# Substitutions in a nanobody designed against acyl carrier protein

Target, acyl carrier protein from Gammaproteobacteria: MERQQIFNEIKSAMVTLFEVPESAITHEARLFEDLELDSIDAIDLIVHVQKVIKKKVNPEDFKSVRTIGDIEEVIYRLVNNK

Starting nanobody binder, numbered sequentially along the chain: QVQLVESGGGSVQAGGSLRLSCAASGNTSSVWFYGWFRQAPGKEREGVAALANIFGEAYYADSVKGRFTVSLDNAKNTVYLQMNSLKPEDTALYYCAAKTQVSGGPIFSTATYNYWGQGTQVTVSA

Structure prediction before any mutation:
């Protein structure tokens, strides 16, 4: 799965689950500070992503996540076994 | 497997304070949320406080906001519940719980927490 495909999935989930405007969803957007999500919202996003990629995720995989780009990177590594 | 052991319960007069501890062991890196729940006699178990393990955000039931604080000491793998300005209505058996599977739903839904301690009694006298 390529990085652009992953980003598009995250963007779609953000719009669908949280009604975030598409224009706000950039690689640099911070989940909590810029997009005003809380930890429950972040978990809902992760649940959605887990279903799409069909890979079990653990909290440790997301320890350093702060931005949309950080989520994309974690997912890219998990999907590509890196 | 996560094991949870609560301590710090006891009797206190209204207006007093207690700090509960929940020692977590086992695969604690797999925990998404720690939760504190309570159950008074004849009532349903209800959520009190929850803490996102990785993200650090805390959540509280309306009845305890401003009086209770949940925190985590990562070095000791111990979750604390600081209870201030205690009321007789806070009298209950208090449980520590952990959620190790990523799942959506209300933060205080007991169904999503898959590990539970045995509880510690808190009694607040008028």
């Amino acid at each position: 799965m390529e990085r652009q495909q992953i980003f598009n999935e995250i963007k779609s989930a953000m719009v669908t689950l949280f009604e975030v405007p598409e224009s706000a969803i950039t690689h640099e957007a911070r989940l909590f500070e810029d997009l005003e999500l809380d930890s429950i919202d972040a978990i809902d996003l992760i649940v959605h992503v887990q279903k799409v990629i069909k890979k079990k995720v653990n909290p440790e995989d997301f320890k350093s996540v702060r931005t949309i780009g950080d989520i994309e990177e974690v997912i890219y590594r998990l999907v590509n076994n890196k | 497997q996560v094991q949870l052991v609560e301590s710090g319960g006891g009797s206190v007069q209204a207006g007093g304070s207690l700090r509960l501890s929940c020692a977590a062991s086992g695969n604690t890196s797999s925990v998404w949320f720690y939760g504190w729940f309570r159950q008074a006699p004849g009532k349903e178990r209800e959520g009190v406080a929850a803490l996102a393990n990785i993200f650090g955000e805390a959540y509280y039931a309306d009845s305890v906001k401003g009086r209770f604080t949940v925190s985590l000491d990562n070095a000791k793998n111990t979750v604390y519940l600081q209870m201030n300005s205690l009321k007789p209505e806070d009298t209950a058996l208090y449980y520590c719980a952990a959620k190790t599977q990523v799942s959506g739903g209300p933060i205080f839904s007991t169904a999503t927490y898959n590990y539970w301690g045995q509880g510690t009694q808190v009694t607040v006298s008028a």

All structures and binding effects described here, however plausible, were computed rather than measured.

## I54W + S103P + G105N

Following I54W + S103P + G105N, the complex showed impaired predicted binding, and the starting sequence remained the parent. The binder's Ile54, in CDR2, had rested against target Pro59 and Lys63, while CDR3 residues Ser103 and Gly105 only grazed the target. The mutant could not be placed reliably, so contacts offered no explanation.

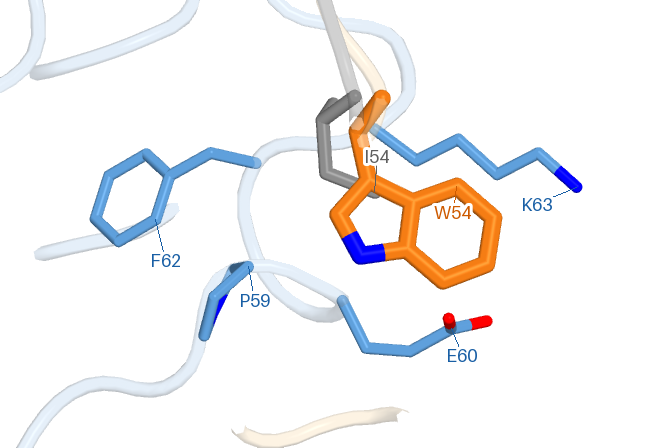
I54W near target Pro59, Phe62 and Lys63, with the old side chain gray, the new one orange and target residues blue. In every panel, a dashed line is a polar contact in that particular model; the text goes by what most predictions agree on, which may be fewer bonds.

## K99D + V102L

Carrying K99D + V102L, the binder was predicted to attach more firmly, and this mutant became the parent sequence. In CDR3, the longer Leu102 kept valine's contacts with target Ile46 and Val47 and also reached Ile43, plausibly covering this hydrophobic helical surface better. Position 99 made no lasting contact either way. Binder Thr100 gained a backbone hydrogen bond to target Lys56, while Ile54 lost target Lys63. Neither substitution was tested alone.

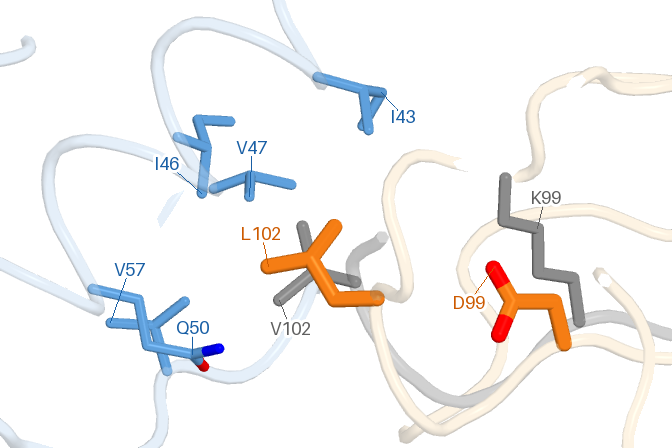
V102L and K99D, with target Ile43, Ile46 and Val47.

## S30L

There was reason to expect that S30L made binding stronger, and it joined the parent sequence. In CDR1, serine had only brushed target Pro59, whereas leucine lay against target Asn58. The larger side chain probably buried more of this loop's surface.

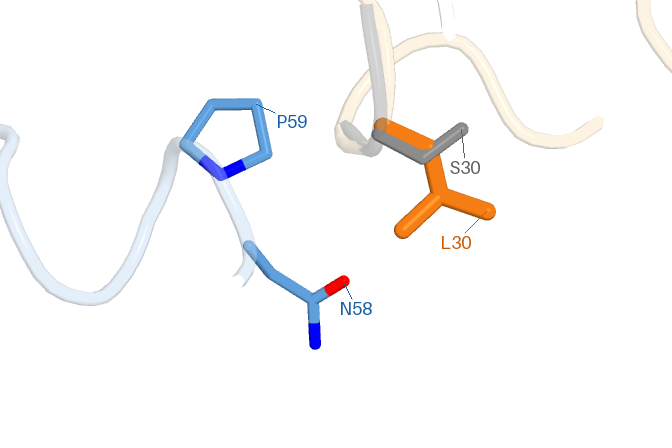
S30L beside target Asn58 and Pro59.

## I54A + E57H + L102F

With I54A + E57H + L102F, binding was expected to fall far below that of the parent sequence, which was retained. Ala54 gave up isoleucine's packing on target Pro59 and Phe62. In CDR2, His57 kept the hydrogen bonds to target Ser39 and removed a negative charge near target Asp38, while Phe102 spread as far as target Gln50 and Val57. The added contacts may not have offset the smaller side chain at 54.

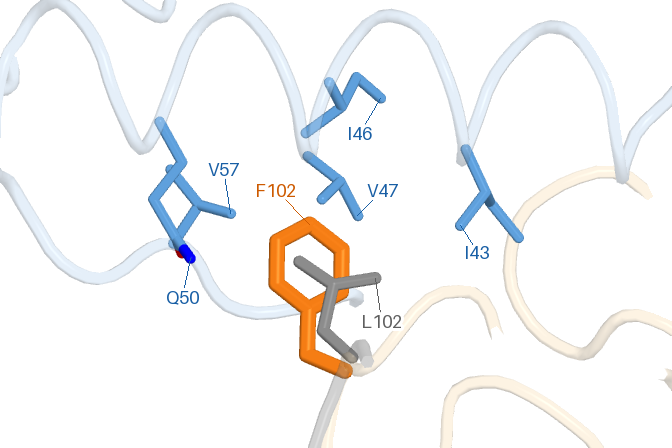
L102F among target Ile43, Ile46, Val47, Gln50 and Val57.

## F55N

Following F55N, the complex showed severely impaired predicted binding, and the substitution was dropped. The binder's Phe55, in CDR2, had nestled against target Phe32, Ser39, Ala42 and Ile43. With asparagine, no dependable binding arrangement emerged, suggesting that a small polar amide could not replace the ring on this largely nonpolar patch.

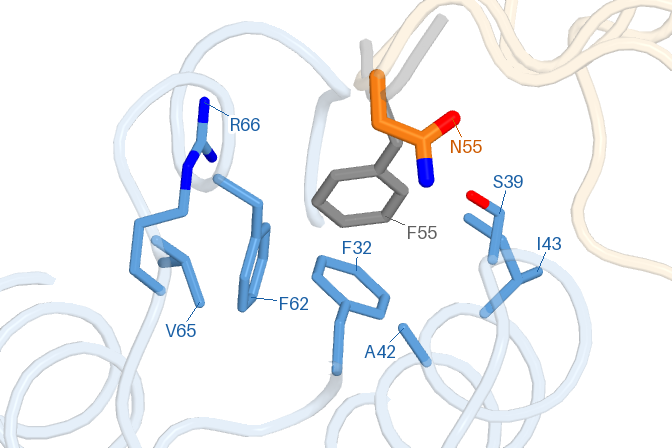
F55N laid onto the parent's pose, near target Phe32, Ser39, Ala42 and Ile43.

## Y59F + I107F

Carrying Y59F + I107F, the binder was predicted to attach less firmly, so the parent sequence stood. Its Tyr59, in CDR2, had hydrogen-bonded to the backbone of target Ser39 and Ile40. Phenylalanine, lacking the hydroxyl, kept only packing on Ile40, which CDR3 position 107 touched both before and after. The lost bonds were a likely cause, though I107F may have contributed.

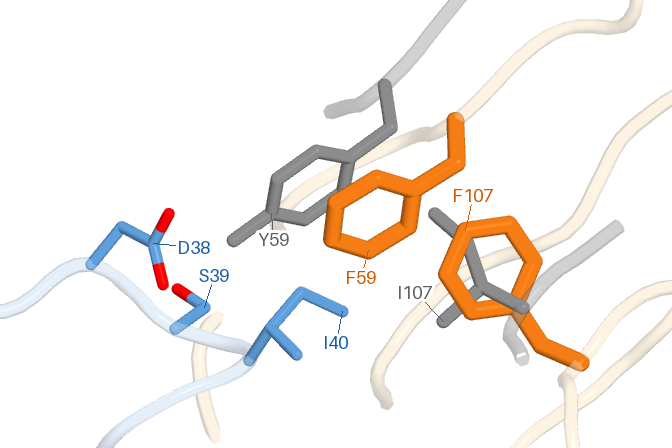
Y59F and I107F, with target Asp38, Ser39 and Ile40.

## N53A

There was reason to expect that N53A strengthened binding, and it entered the parent sequence. Neither asparagine nor alanine at this CDR2 position touched the target consistently, so contacts did not explain the gain. An effect on loop shape was one possibility.

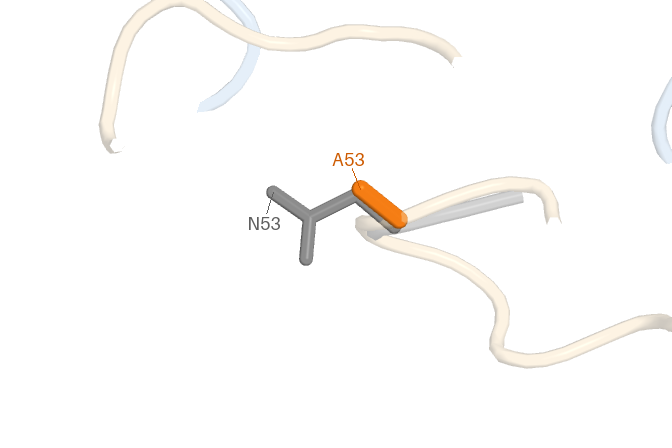
N53A, with no target residue close enough to be drawn.

## W32F

With W32F, binding was expected to decrease sharply, and the parent sequence was kept. The binder's Trp32, in CDR1, had bridged target Ile43, Ile46 and Phe62 and the stretch from Val57 to Pro59. Phenylalanine held only that stretch, apparently being too small to span the site.

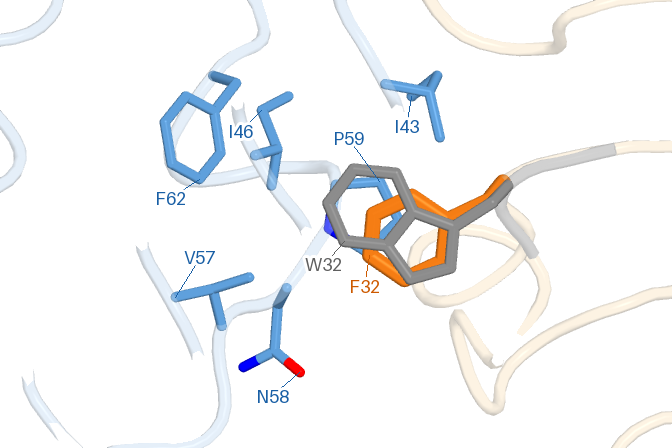
W32F among target Ile43, Ile46, Val57, Asn58, Pro59 and Phe62.

## F33Y + E57Y + Y59F

Following F33Y + E57Y + Y59F, the complex showed greatly impaired predicted binding, and the mutant was set aside. In CDR1, Tyr33 kept target Ile43 but lost Ile40. Binder Tyr57 and Phe59 still touched target Ser39 and Ile40, respectively, but no longer hydrogen-bonded to them. Losing this polar network probably outweighed any relief from removing the charge near target Asp38.

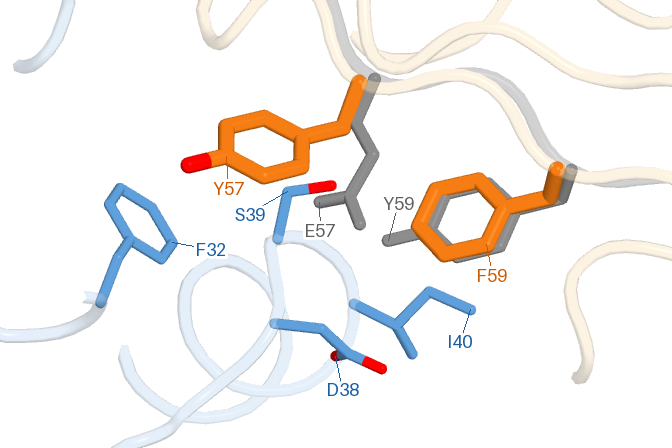
Y59F and E57Y beside target Asp38, Ser39 and Ile40.

## F55M + L102I

Carrying F55M + L102I, the binder was predicted to attach far less firmly, and neither substitution was kept. Met55 retained target Phe32 but lost Ser39, Ala42 and Ile43, whereas Ile102 preserved leucine's contacts and added target Ile43. This pointed toward position 55, where a flexible hydrophobic chain seemed a poor replacement for a flat ring.

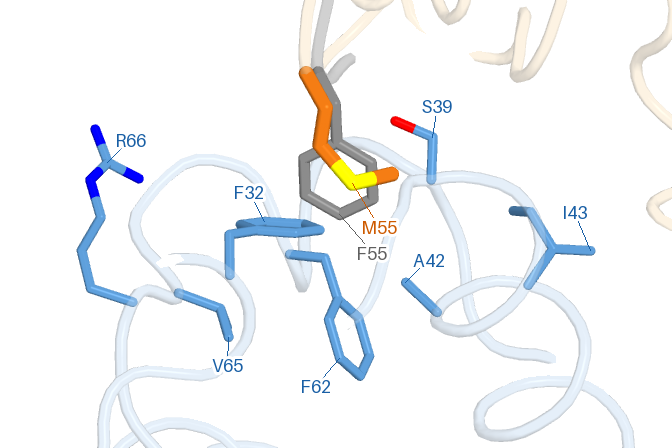
F55M near target Phe32, Ser39, Ala42 and Ile43.

## W32Y

There was reason to expect that W32Y made binding much weaker, so tryptophan stayed. Tyrosine formed a hydrogen bond to the backbone of target Val57 but lost packing on target Ile46 and Phe62. As with phenylalanine, a single ring seemed unable to match the breadth of the indole.

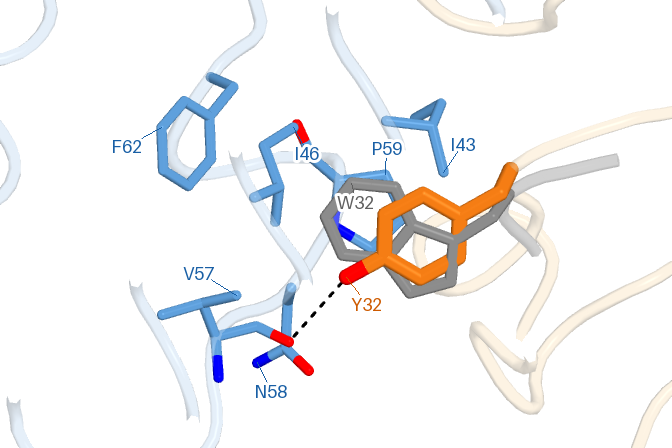
W32Y among target Ile43, Ile46, Val57, Pro59 and Phe62.

## G104M

With G104M, binding was expected to decrease, and glycine was retained. This CDR3 position went from skimming target Asp44 and Val47 to lying against both and Ile43, but binder Leu102 lost target Ile46. Methionine may have displaced its neighbor or restricted a loop that needed glycine's flexibility.

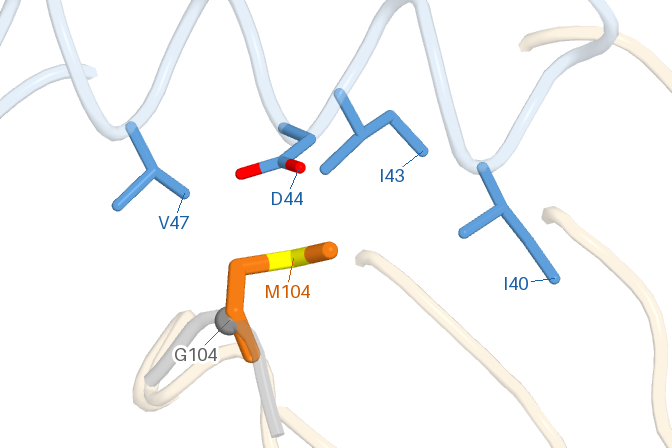
G104M beside target Ile43, Asp44 and Val47.

## L30N + A53N + L102P

Following L30N + A53N + L102P, the complex showed impaired predicted binding, leaving the parent sequence in place. Asn30 made only glancing contact with target Asn58 and Pro59, and Pro102 exchanged target Ile46 for Ile43. Asn53 still lacked lasting contacts but undid an earlier favorable substitution. Any of these could have contributed.

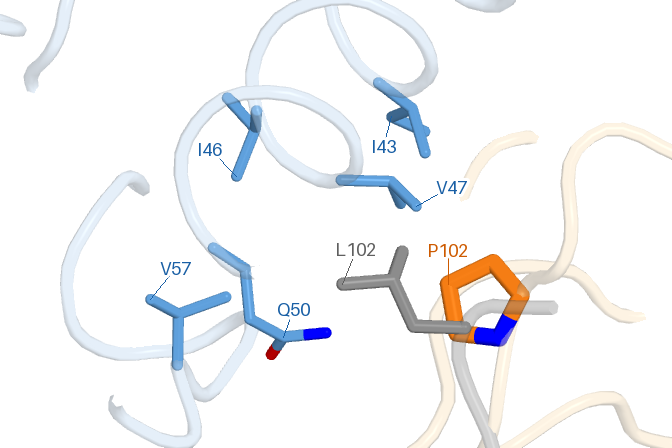
L102P near target Ile43, Ile46 and Val47.

## I54V + S103T

Carrying I54V + S103T, the binder was predicted to attach with about equal firmness, and the parent sequence was unchanged. Val54 kept target Pro59 and Phe62 and added Lys63, while position 103 stayed clear of the target. A smaller branched side chain therefore appeared tolerable at 54.

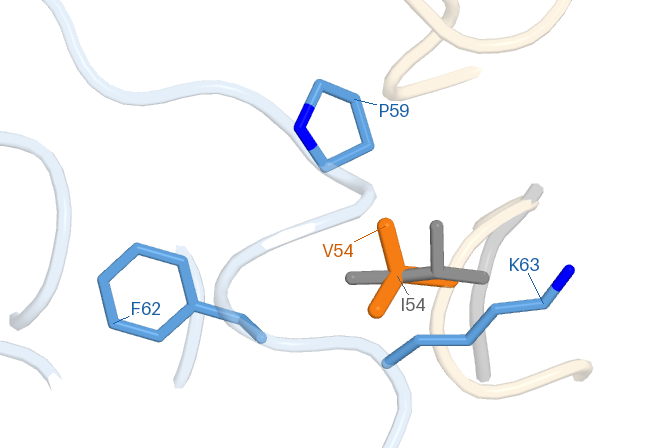
I54V beside target Pro59, Phe62 and Lys63.

## E57D + L102F

There was reason to expect that E57D + L102F weakened binding, and the mutant was discarded. Asp57 preserved both the hydrogen bonds to target Ser39 and the like charge near target Asp38. Phe102 again extended to target Gln50 and Val57, but binder Trp32 lost target Ile46. The ring may have competed with tryptophan for that surface, although its effect was not isolated.

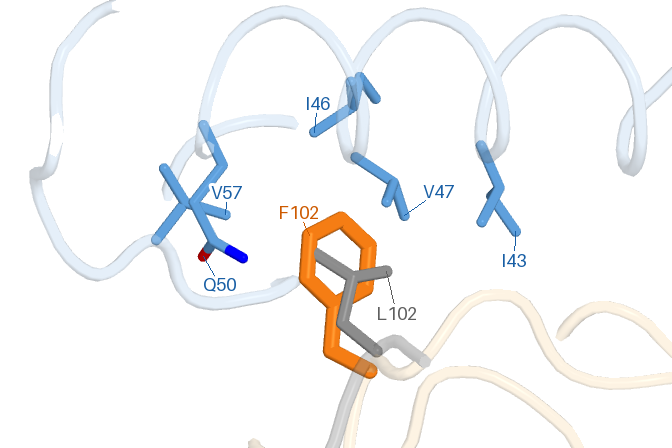
L102F among target Ile43, Ile46, Val47, Gln50 and Val57.

## W32D + Y59K

With W32D + Y59K, binding was expected to drop steeply, and the parent sequence stood. No trustworthy placement was found for this mutant. Aspartate presumably suited the hydrophobic site around target Ile46 and Phe62 poorly, and lysine removed the tyrosine that had bonded to the backbone of target Ser39 and Ile40.

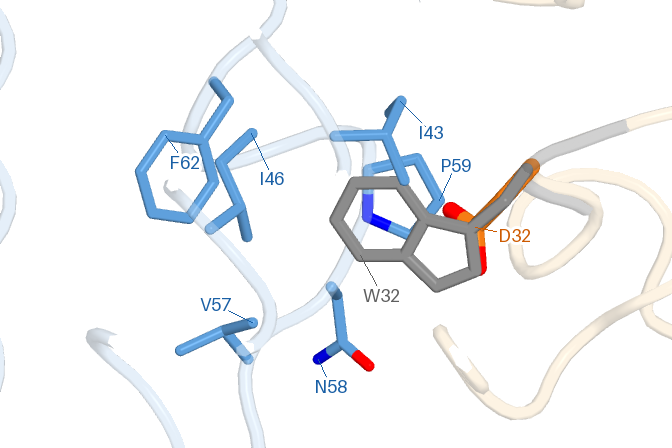
W32D laid onto the parent's pose, near target Ile43, Ile46, Pro59 and Phe62.

## F33Q + I54V + G105Y

Following F33Q + I54V + G105Y, the complex showed improved predicted binding, and this mutant became the parent sequence. Gln33 kept target Ile43 but lost Ile40, while Val54 added target Ile43 and Lys63 to Pro59 and Phe62. Tyr105, like glycine, made no persistent contact. Binder Phe55 gained target Ile46, and Trp32 lost target Ile43. Because I54V had been roughly neutral alongside S103T, the gain may have required the other substitutions.

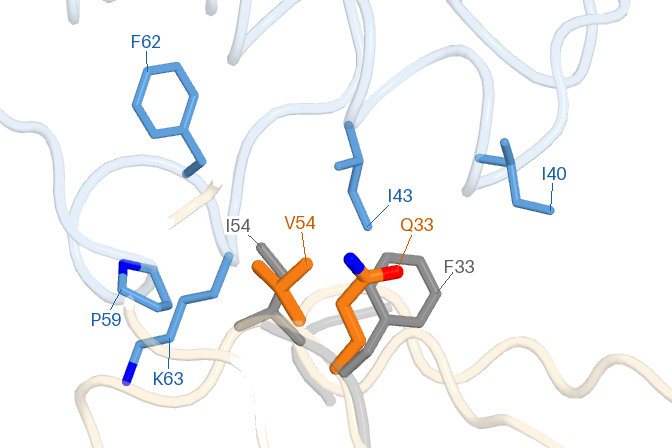
I54V and F33Q, with target Ile40, Ile43, Pro59, Phe62 and Lys63.

## The resulting design

The best design combined S30L + F33Q + N53A + I54V + K99D + V102L + G105Y. It had a confidently modelled interface and was predicted to bind far better than the start.

Final sequence: QVQLVESGGGSVQAGGSLRLSCAASGNTSLVWQYGWFRQAPGKEREGVAALAAVFGEAYYADSVKGRFTVSLDNAKNTVYLQMNSLKPEDTALYYCAADTQLSGYPIFSTATYNYWGQGTQVTVSA

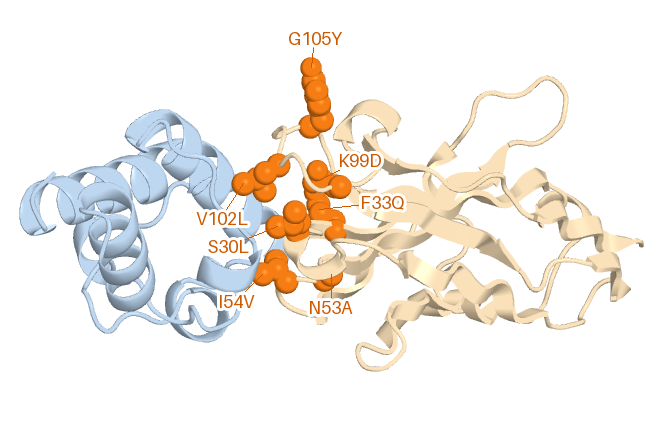
The final complex, target pale blue and binder pale orange, with side chains that differ from the start as orange spheres.

## What the predictions favor

The predictions favored two aromatic anchors on the binder: Trp32 against target Ile46, Phe62 and Val57 to Pro59, and Phe55 against target Phe32, Ala42 and Ile43. Every mutant replacing either fared far worse. Beside them, binder Glu57 and Tyr59 supplied hydrogen bonds to target Ser39 and, for the tyrosine, Ile40, and mutants lacking these bonds lost ground.

Around this core, the favored binder side chains were aliphatic: leucine at 30 against target Asn58, valine or isoleucine at 54 against target Pro59 and Phe62, and leucine at 102 against target Ile46 and Val47. Alanine was preferred to asparagine at 53, despite making no steady contact.

The predictions argued against smaller or more polar anchors, against methionine at 104 and, less certainly, against phenylalanine at 102. Extra contacts alone did not reliably improve predicted binding.